# An antibody Fv against an AraC/XylS-type helix-turn-helix protein

The target is an HTH araC/xylS-type domain-containing protein from Bacillota, possibly just one domain of it.

Target sequence: MLGEAVYIIQNQYSENLTLDDVARQVFISPYYLSHLFREELGVTFLEYLTRIRMEEAKRLLCDRSLTILDISARVGYEDPSYFSKVFKKNTGVSPNQYRK

Starting Fv, numbered sequentially along each chain: VH: EVQLQESGPSLVKPSQTLSLTCSVTGDVDGDDFLSWIRKFPGNKLEYMGYIDEDDGTYYHPSLKSRISITRDTSKNQYYLQLNSVTTEDTATYYCASEYGTVWGAGTTVTVSS VL: DIVLTQSPATLSVTPGDSVSLSCRASQSDDNFFHWYQQKSHESPRLLIKYDNTKPSGIPSRFSGSGSGTDFTLSINSVETEDFGMYFCQQESDDGATFGGGTKLEIK

Folding the sequences together gives this model.
Amino acid sequence: MLGEAVYIIQNQYSENLTLDDVARQVFISPYYLSHLFREELGVTFLEYLTRIRMEEAKRLLCDRSLTILDISARVGYEDPSYFSKVFKKNTGVSPNQYRK
Amino acid sequence: EVQLQESGPSLVKPSQTLSLTCSVTGDVDGDDFLSWIRKFPGNKLEYMGYIDEDDGTYYHPSLKSRISITRDTSKNQYYLQLNSVTTEDTATYYCASEYGTVWGAGTTVTVSS
Amino acid sequence: DIVLTQSPATLSVTPGDSVSLSCRASQSDDNFFHWYQQKSHESPRLLIKYDNTKPSGIPSRFSGSGSGTDFTLSINSVETEDFGMYFCQQESDDGATFGGGTKLEIK
């Protein structure tokens, strides 16, 4: 059940994905799914989603043919300035600094 | 549509603290941050800093020892505090969404004895 | 710190002329560039975001171009309402930096 939710996140992170959307797809309440994330993974749904998005962003940043605007859209952020702020919070450096 | 309005004193004495409020109305996206920007006499713009949805702040290095940006989410208000002002802090002060997507009307503050 | 140099400082033109405003960054870091217009007694207005993207409601005569350290705002056939100040801005790891501005004035 949590494994199904994790699978959904790993395949839909680039979309505007909510806890409610995932809970609906695995046929449980958002309340129970939120509980499973905290108890089994030690993080919130949003923290887990952000982690998946940031790992993919790091991978895409190795491809210098992709702009920061392209990468932000691919990992699910509509605002590239906000993406850059979140990336720096999670990695300690901006996307530009990360790719050198 | 988002609207921003600055308010506060128009005159502050040197060495005092400048305190301004930005009131926000309309639909605010949860992924936004709020910036403070000022325009000096002579049309020079300076980016002062921001506060984000997690109360994380950024401050321009030249202001970092004197500036504080805070907010009250229940009132949808954002606050700028600038300590120990001098006449060089005379400017028009703006709040803006993100780095300048939407700007407030601006409030002119004169620092004078 | 990144320094943005706008040139010319003042540009005097007749309505109908086409003009280009320059913004040069002291270094290139794949940062985003934005352009703002500020008319007398008004707040700045976003004209161009992310180098060359026009927000809804911005006239077609405005366009942005450039990359690296050199960025240009072009105004095709200047209209009387276009006179005022134009500022470029670069996002950075430490917030944002503005250029010194270009004043677009009549004749």
């Amino acid at each position: 059940m949590l494994g199904e939710a994790v699978y959904i996140i790993q395949n839909q992170y680039s979309e505007n994905l909510t806890l409610d959307d995932v809970a609906r797809q695995v046929f449980i309440s958002p309340y129970y799914l939120s509980h499973l994330f905290r108890e089994e993974l030690g993080v919130t749904f949003l923290e887990y989603l952000t982690r998946i998005r940031m790992e993919e962003a790091k991978r895409l940043l190795c491809d210098r043919s992709l702009t920061i605007l392209d990468i932000s859209a691919r990992v699910g952020y509509e605002d590239p300035s906000y993406f850059s702020k979140v990336f720096k919070k999670n990695t300690g450096v901006s996307p530009n600094q990360y790719r050198k | 549509e988002v609207q921003l309005q600055e308010s506060g004193p128009s005159l502050v004495k040197p060495s005092q603290t400048l305190s301004l409020t930005c009131s926000v109305t309309g639909d605010v996206d949860g992924d936004d941050f709020l910036s403070w920007i000022r325009k000096f006499p002579g049309n020079k713009l300076e980016y002062m800093g921001y506060i984000d949805e997690d109360d994380g702040t950024y401050y321009h290095p030249s202001l970092k020892s004197r500036i504080s940006i805070t907010r009250d989410t229940s009132k949808n208000q954002y606050y700028l505090q600038l300590n120990s002002v001098t006449t060089e802090d005379t400017a028009t002060y703006y709040c803006a969404s993100e780095y300048g997507t939407v700007w407030g009307a601006g409030t002119t503050v004169t620092v004078s004895s | 710190d990144i320094v943005l140099t706008q040139s010319p400082a003042t540009l005097s033109v007749t309505p109908g002329d086409s003009v280009s405003l320059s913004c040069r960054a002291s270094q290139s870091d794949d940062n985003f560039f934005h352009w703002y217009q500020q008319k007398s007694h008004e707040s700045p207005r976003l004209l161009i975001k992310y180098d060359n993207t026009k927000p809804s409601g911005i006239p077609s005569r405005f366009s942005g171009s450039g990359s690296g350290t050199d960025f240009t705002l072009s105004i095709n056939s200047v209209e009387t309402e276009d006179f005022g100040m134009y500022f470029c801005q670069q996002e950075s790891d430490d917030g944002a930096t503005f250029g010194g501005g270009t004043k677009l004035e009549i004749k």

Every structure here is a prediction, and every binding outcome is inferred from those structures rather than measured.

## The heavy-chain loops and light CDR1

The first candidate combines heavy F33I in CDR1 with heavy E53Y in CDR2, and predicted affinity decreases. The model cannot place either it or the starting Fv on the target with confidence, so no contact explains the difference. The starting Fv remains the parent.

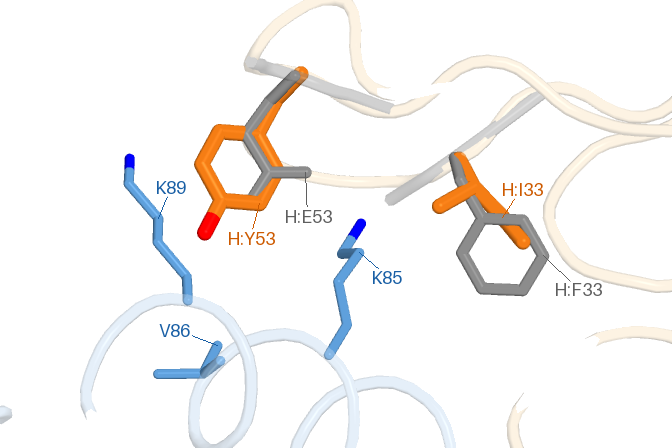
Heavy F33I and E53Y near target Lys85, Val86 and Lys89, with the parent overlaid on the candidate's pose, old side chains gray, new ones orange and target residues blue. Throughout, dashed lines are the polar contacts of just the one model drawn; the discussion ignores those that don't recur across predictions.

Heavy F33P with light D30L is a poorer predicted binder. Proline restricts the backbone and leucine removes a charge, but without a reliable pose neither effect can be assessed.

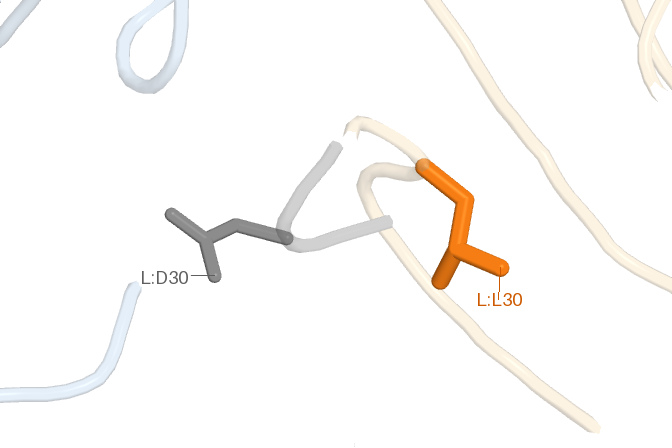
Light D30L, parent overlaid, with no target residue close enough to draw.

Heavy D31G with light F32L is disfavored by the calculation. Both substitutions shrink a CDR1 side chain, and the placement stays uncertain.

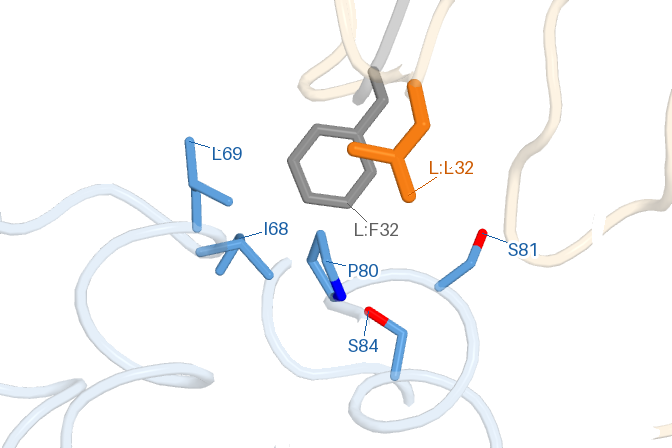
Light F32L near target Ile68, Leu69, Pro80, Ser81 and Ser84.

Heavy D52K with light D30W is less likely to bind, by the model. Trading two carboxylates for an amine and an indole yields no dependable contacts.

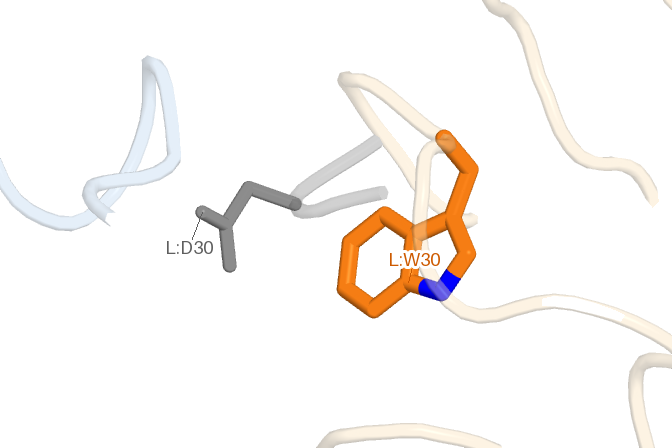
Light D30W, parent overlaid, with no target residue within drawing range.

Light F32E on its own is predicted to be damaging. The loss belongs to this one exchange of a ring for an acid, although there is no firm pose to show why.

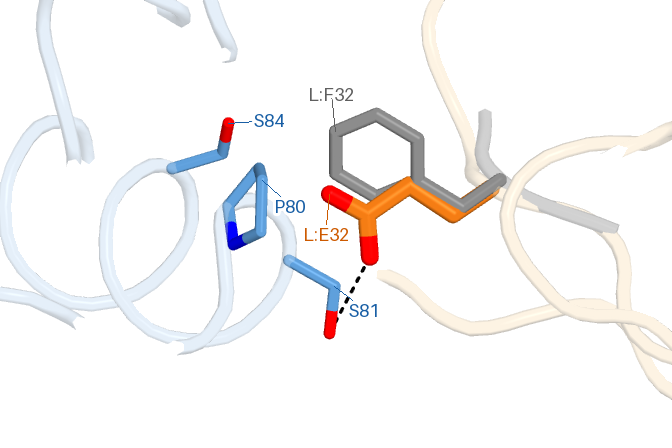
Light F32E near target Pro80, Ser81 and Ser84, parent overlaid.

With heavy Y50D, heavy D54W and light F32L, predicted affinity decreases. Two aromatic side chains go and another arrives, and the docking is too uncertain to separate their effects.

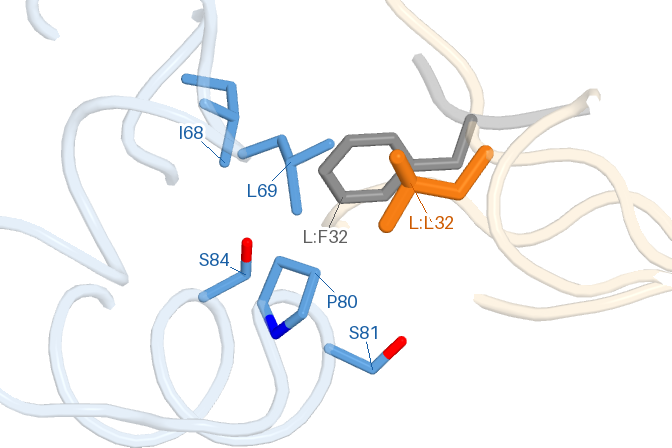
Light F32L beside target Ile68, Leu69, Pro80, Ser81 and Ser84.

Heavy F33K with heavy Y99V, in CDR3, gives a poorer predicted binder. This candidate also sheds two rings and finds no settled position on the target.

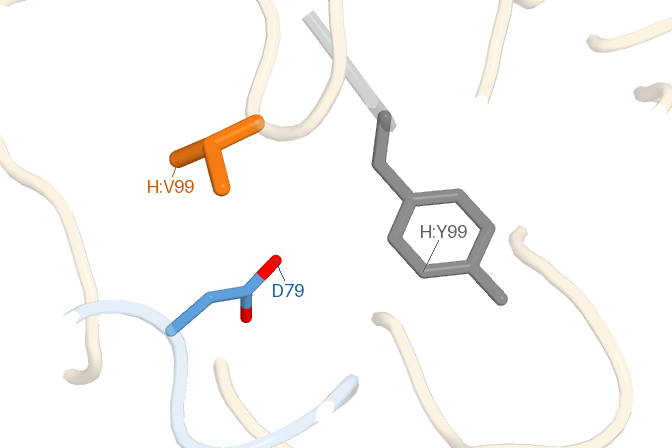
Heavy Y99V near target Asp79, parent overlaid.

The calculation disfavors heavy D31T with heavy Y99L. Again there are no trustworthy contacts to compare, and the parent is still the starting Fv.

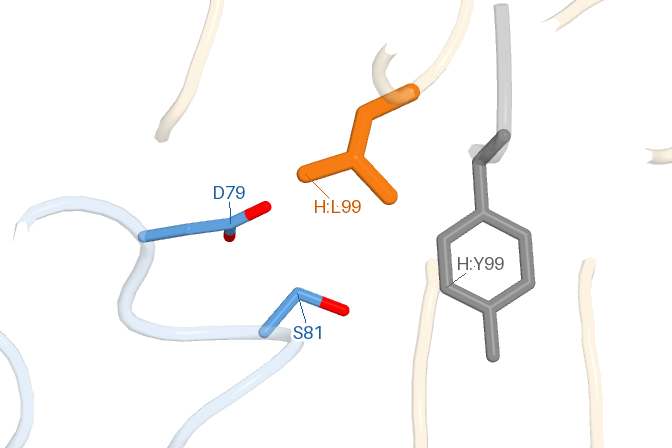
Heavy Y99L near target Asp79 and Ser81, parent overlaid.

## The target surface from Asp79 to Lys89

Heavy G56D, light K54R and light S92Y together are predicted to be advantageous, and this candidate becomes the parent. There is now a pose to read. Heavy Asp56, in CDR2, rests against target Lys89 and forms a salt bridge, which glycine could not do. Light Arg54 in CDR2 and light Tyr92 in CDR3 make no consistent contact. The new ion pair is a plausible anchor, but the gain belongs to all three substitutions together.

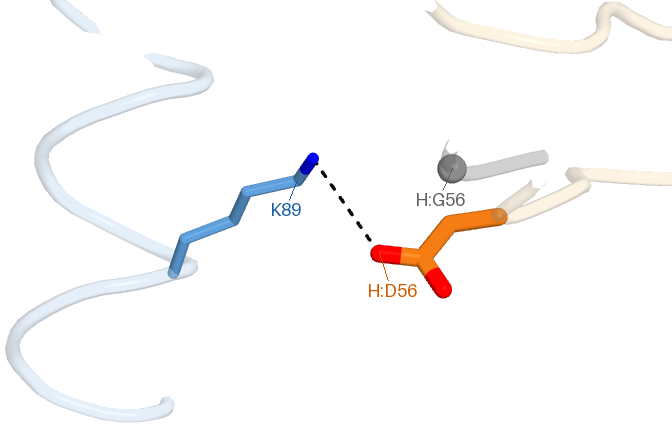
Heavy G56D beside target Lys89.

With heavy F33W and heavy Y99R, predicted affinity increases, and both are carried forward. Heavy Phe33 lies against target Lys85, whereas the larger tryptophan covers Ser81 as well. Heavy Tyr99 touches target Ser81, while the arginine lies against Asp79 and Tyr82 and forms a salt bridge with Asp79. Elsewhere, an unfavorable approach of heavy Glu98 to target Asp79 disappears, and light Asp93 gains a hydrogen bond to target Ser94. Broader packing and better-matched charges may both contribute.

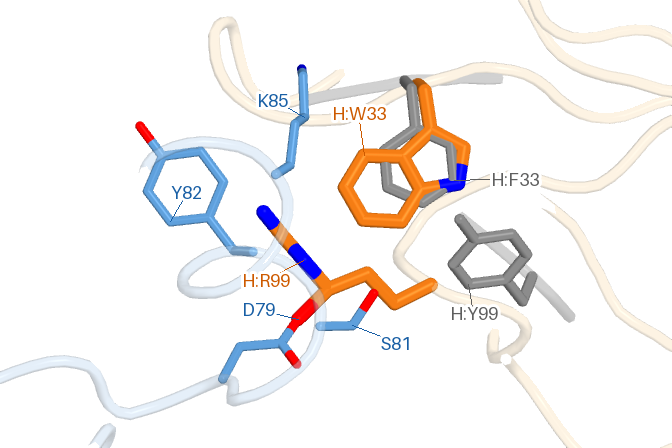
Heavy F33W and Y99R with target Asp79, Ser81, Tyr82 and Lys85.

Heavy D31R with light E91D is a much poorer predicted binder. In the parent, heavy Asp31 leans on target Tyr82, and light Glu91 in CDR3 hydrogen-bonds to target Ser81. The candidate has no reliable pose. An aspartate may be too short to keep that bond, or arginine may suit this lysine-rich surface badly.

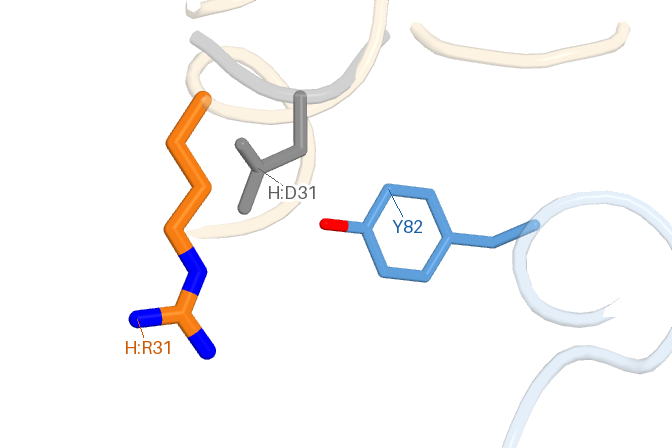
Heavy D31R beside target Tyr82.

Heavy D52T with light N31F is strongly disfavored by the calculation. The parent's heavy Asp52 forms salt bridges with target Lys85 and Lys89, and light Asn31 hydrogen-bonds to target Asn96. Threonine cannot form those bridges, nor can a phenyl ring replace that hydrogen bond. The model no longer settles on a pose, and either substitution could be responsible.

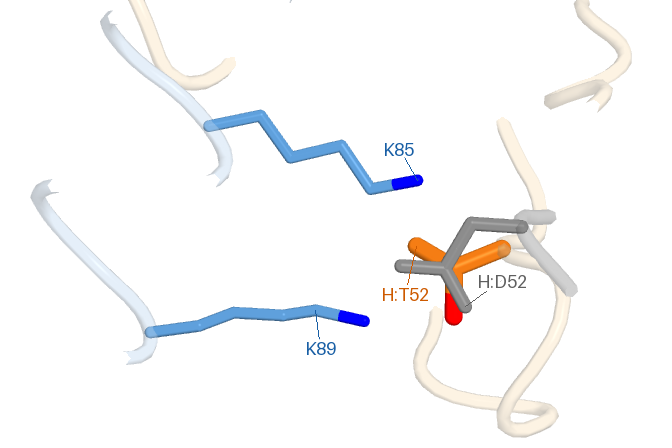
Heavy D52T near target Lys85 and Lys89, with the candidate overlaid on the parent's pose.

## Light CDR1 and heavy CDR2 and CDR3

Light F32E, now made alone in the current parent, is predicted to be severely damaging. Light Phe32 nestles against target Ile68, Leu69, Pro80 and Ser81, a largely nonpolar patch, and with glutamate the defined pose is lost. Burying a carboxylate there would mean stripping away its water with little compensation, which probably explains the loss.

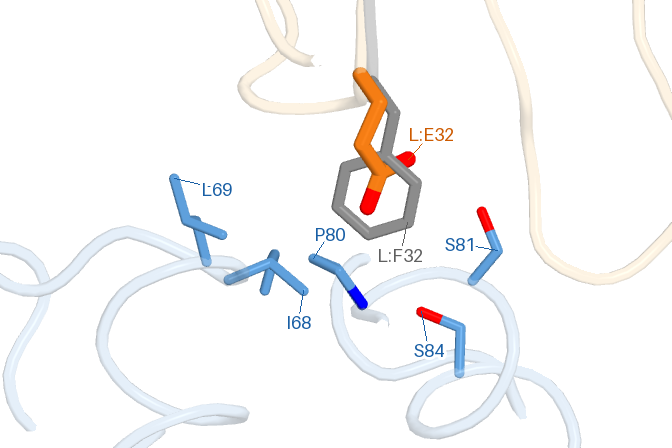
Light F32E with target Ile68, Leu69, Pro80, Ser81 and Ser84.

Heavy D52F with heavy Y58E is more likely to bind, by the model, and becomes the parent. Heavy position 52 gives up its bridges to target Lys85 and Lys89, and its new ring packs against Tyr82 and Lys85. Heavy Glu58 forms a salt bridge with target Lys88, where the tyrosine has no lasting contact.

The neighbors adjust too. Heavy Tyr50 meets target Lys85, and heavy Glu53 exchanges its bridge to Lys85 for packing and a hydrogen bond with Tyr82. Light Asp93 loses its bond to target Ser94, and light Asp94 its bridge to Lys88. Several ion pairs can therefore be surrendered in a net gain, perhaps because exposed bridges are worth less than the added packing.

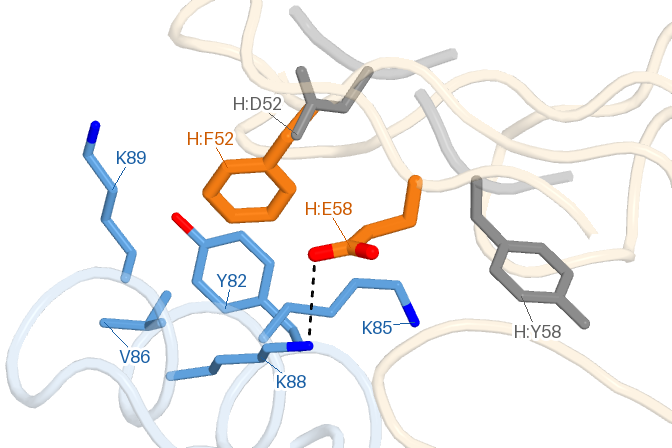
Heavy D52F and Y58E with target Tyr82, Lys85, Val86, Lys88 and Lys89.

Heavy E98L alone yields a better predicted binder and is kept. Neither the glutamate nor the leucine steadily touches the target, so the effect appears indirect. Heavy Phe52 now reaches target Lys89, and light Asp93 regains its hydrogen bond to target Ser94. The substitution may settle CDR3, though the contacts do not establish a mechanism.

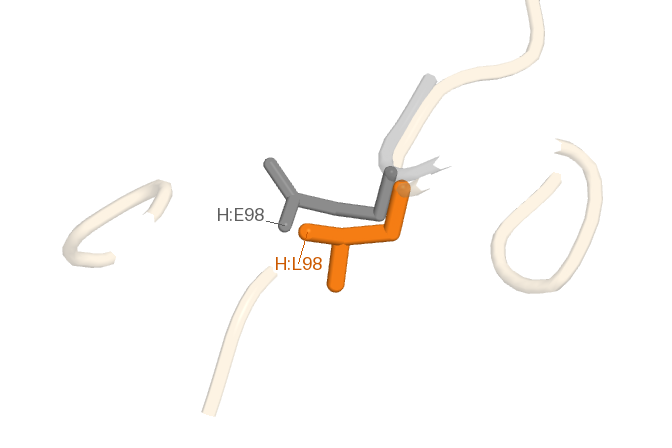
Heavy E98L, with no target residue near enough to draw.

## The surroundings of target Ser81 and Tyr82

With heavy D31N, light F32D and light D94S, predicted affinity decreases sharply. In the parent, heavy Asp31 contacts target Tyr82, light Phe32 covers Ile68, Pro80 and Ser81, and light Asp94 only grazes Lys88. No credible pose survives. Another acid at light position 32 is the leading suspect, given the glutamate results, but it is not isolated here.

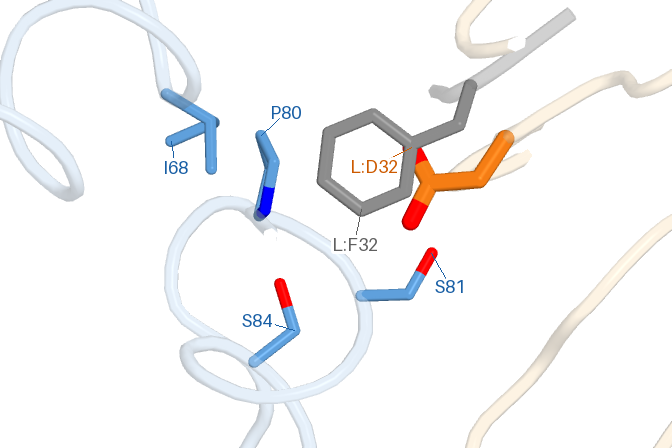
Light F32D near target Ile68, Pro80, Ser81 and Ser84.

Heavy G30R, Y50P and F52Y make a candidate far less likely to bind, by the model. Heavy position 30 stays out of contact, and proline loses the packing of heavy Tyr50 on target Lys85. Heavy Tyr52 touches only Lys85, where phenylalanine also reaches Tyr82, Val86 and Lys89. Heavy Asp54 no longer packs against target Lys89, and light Asp30 loses its contact with target Thr67 and its hydrogen bond to the Ile68 backbone. Losses on both chains suggest a shifted Fv, perhaps from proline distorting the base of heavy CDR2, although the added hydroxyl or arginine could contribute.

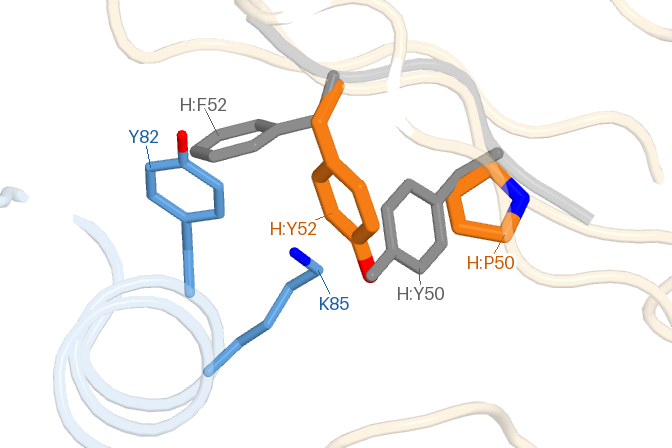
Heavy F52Y and Y50P near target Tyr82 and Lys85, parent overlaid.

Heavy W33R alone is strongly disfavored by the calculation. The parent's tryptophan spans target Ser81, Tyr82 and Lys85, while arginine leaves the complex without a dependable pose. It probably costs a broad packing surface and brings positive charge too near Lys85.

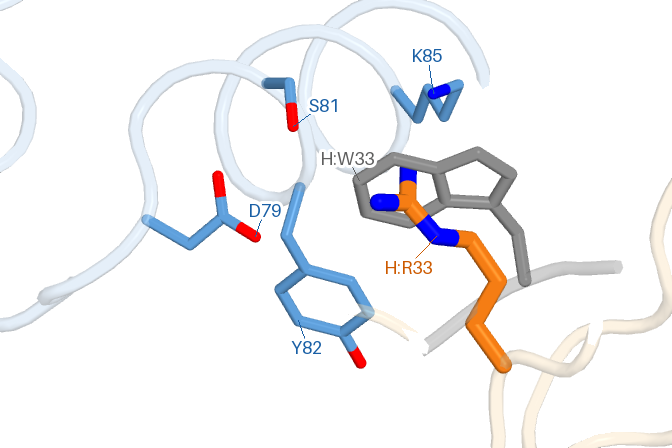
Heavy W33R with target Asp79, Ser81, Tyr82 and Lys85.

## The assembled interface

The best design is the candidate that introduces heavy E98L. It also carries heavy F33W, D52F, G56D, Y58E and Y99R, and light K54R and S92Y. It is a far better predicted binder than the starting Fv, although confidence in its interface is only moderate.

Final sequence: VH: EVQLQESGPSLVKPSQTLSLTCSVTGDVDGDDWLSWIRKFPGNKLEYMGYIFEDDDTEYHPSLKSRISITRDTSKNQYYLQLNSVTTEDTATYYCASLRGTVWGAGTTVTVSS VL: DIVLTQSPATLSVTPGDSVSLSCRASQSDDNFFHWYQQKSHESPRLLIKYDNTRPSGIPSRFSGSGSGTDFTLSINSVETEDFGMYFCQQEYDDGATFGGGTKLEIK

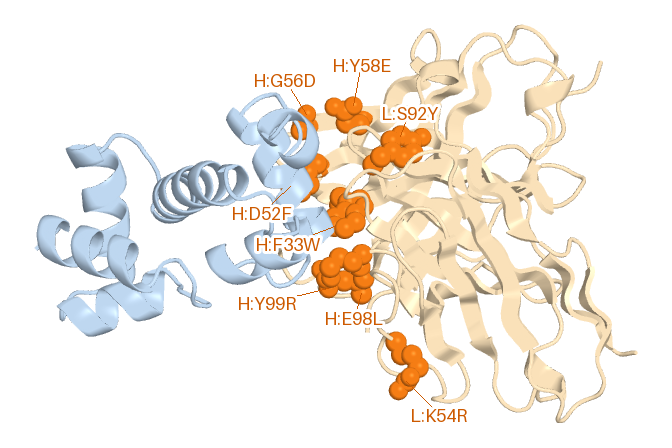
The whole final complex, with the target pale blue, the Fv pale orange and side chains that differ from the start as orange spheres.

The predictions favor aromatic packing bordered by acidic and polar groups. Light Phe32 covers the target's Ile68 and Pro80 patch, with light Tyr50 alongside on Leu69, Asp79 and Pro80. Heavy Trp33, Tyr50 and Phe52 gather around target Lys85, and Trp33 and Phe52 also meet Tyr82. Single substitutions give the clearest support for the rings at light 32 and heavy 33, and for leucine over glutamate at heavy 98.

Around these rings, the model favors carboxylates that reach the target's basic residues: heavy Asp54 to Lys89, heavy Glu58 to Lys88, light Glu91 to Lys85 and light Asp30 to Arg99. Light Asn31 and Asp93 add hydrogen bonds to target Asn96 and Ser94. Heavy Arg99 lies against target Asp79, although its earlier salt bridge, like that of heavy Asp56, is not evident in the final model.

The calculations argue against an acid at light 32 and a positive charge at heavy 33. Smaller side chains at those sites, replacement of heavy Asp31 and removal of the heavy Tyr50 ring also accompany predicted losses, but only in combination with other substitutions, so those warnings are less certain.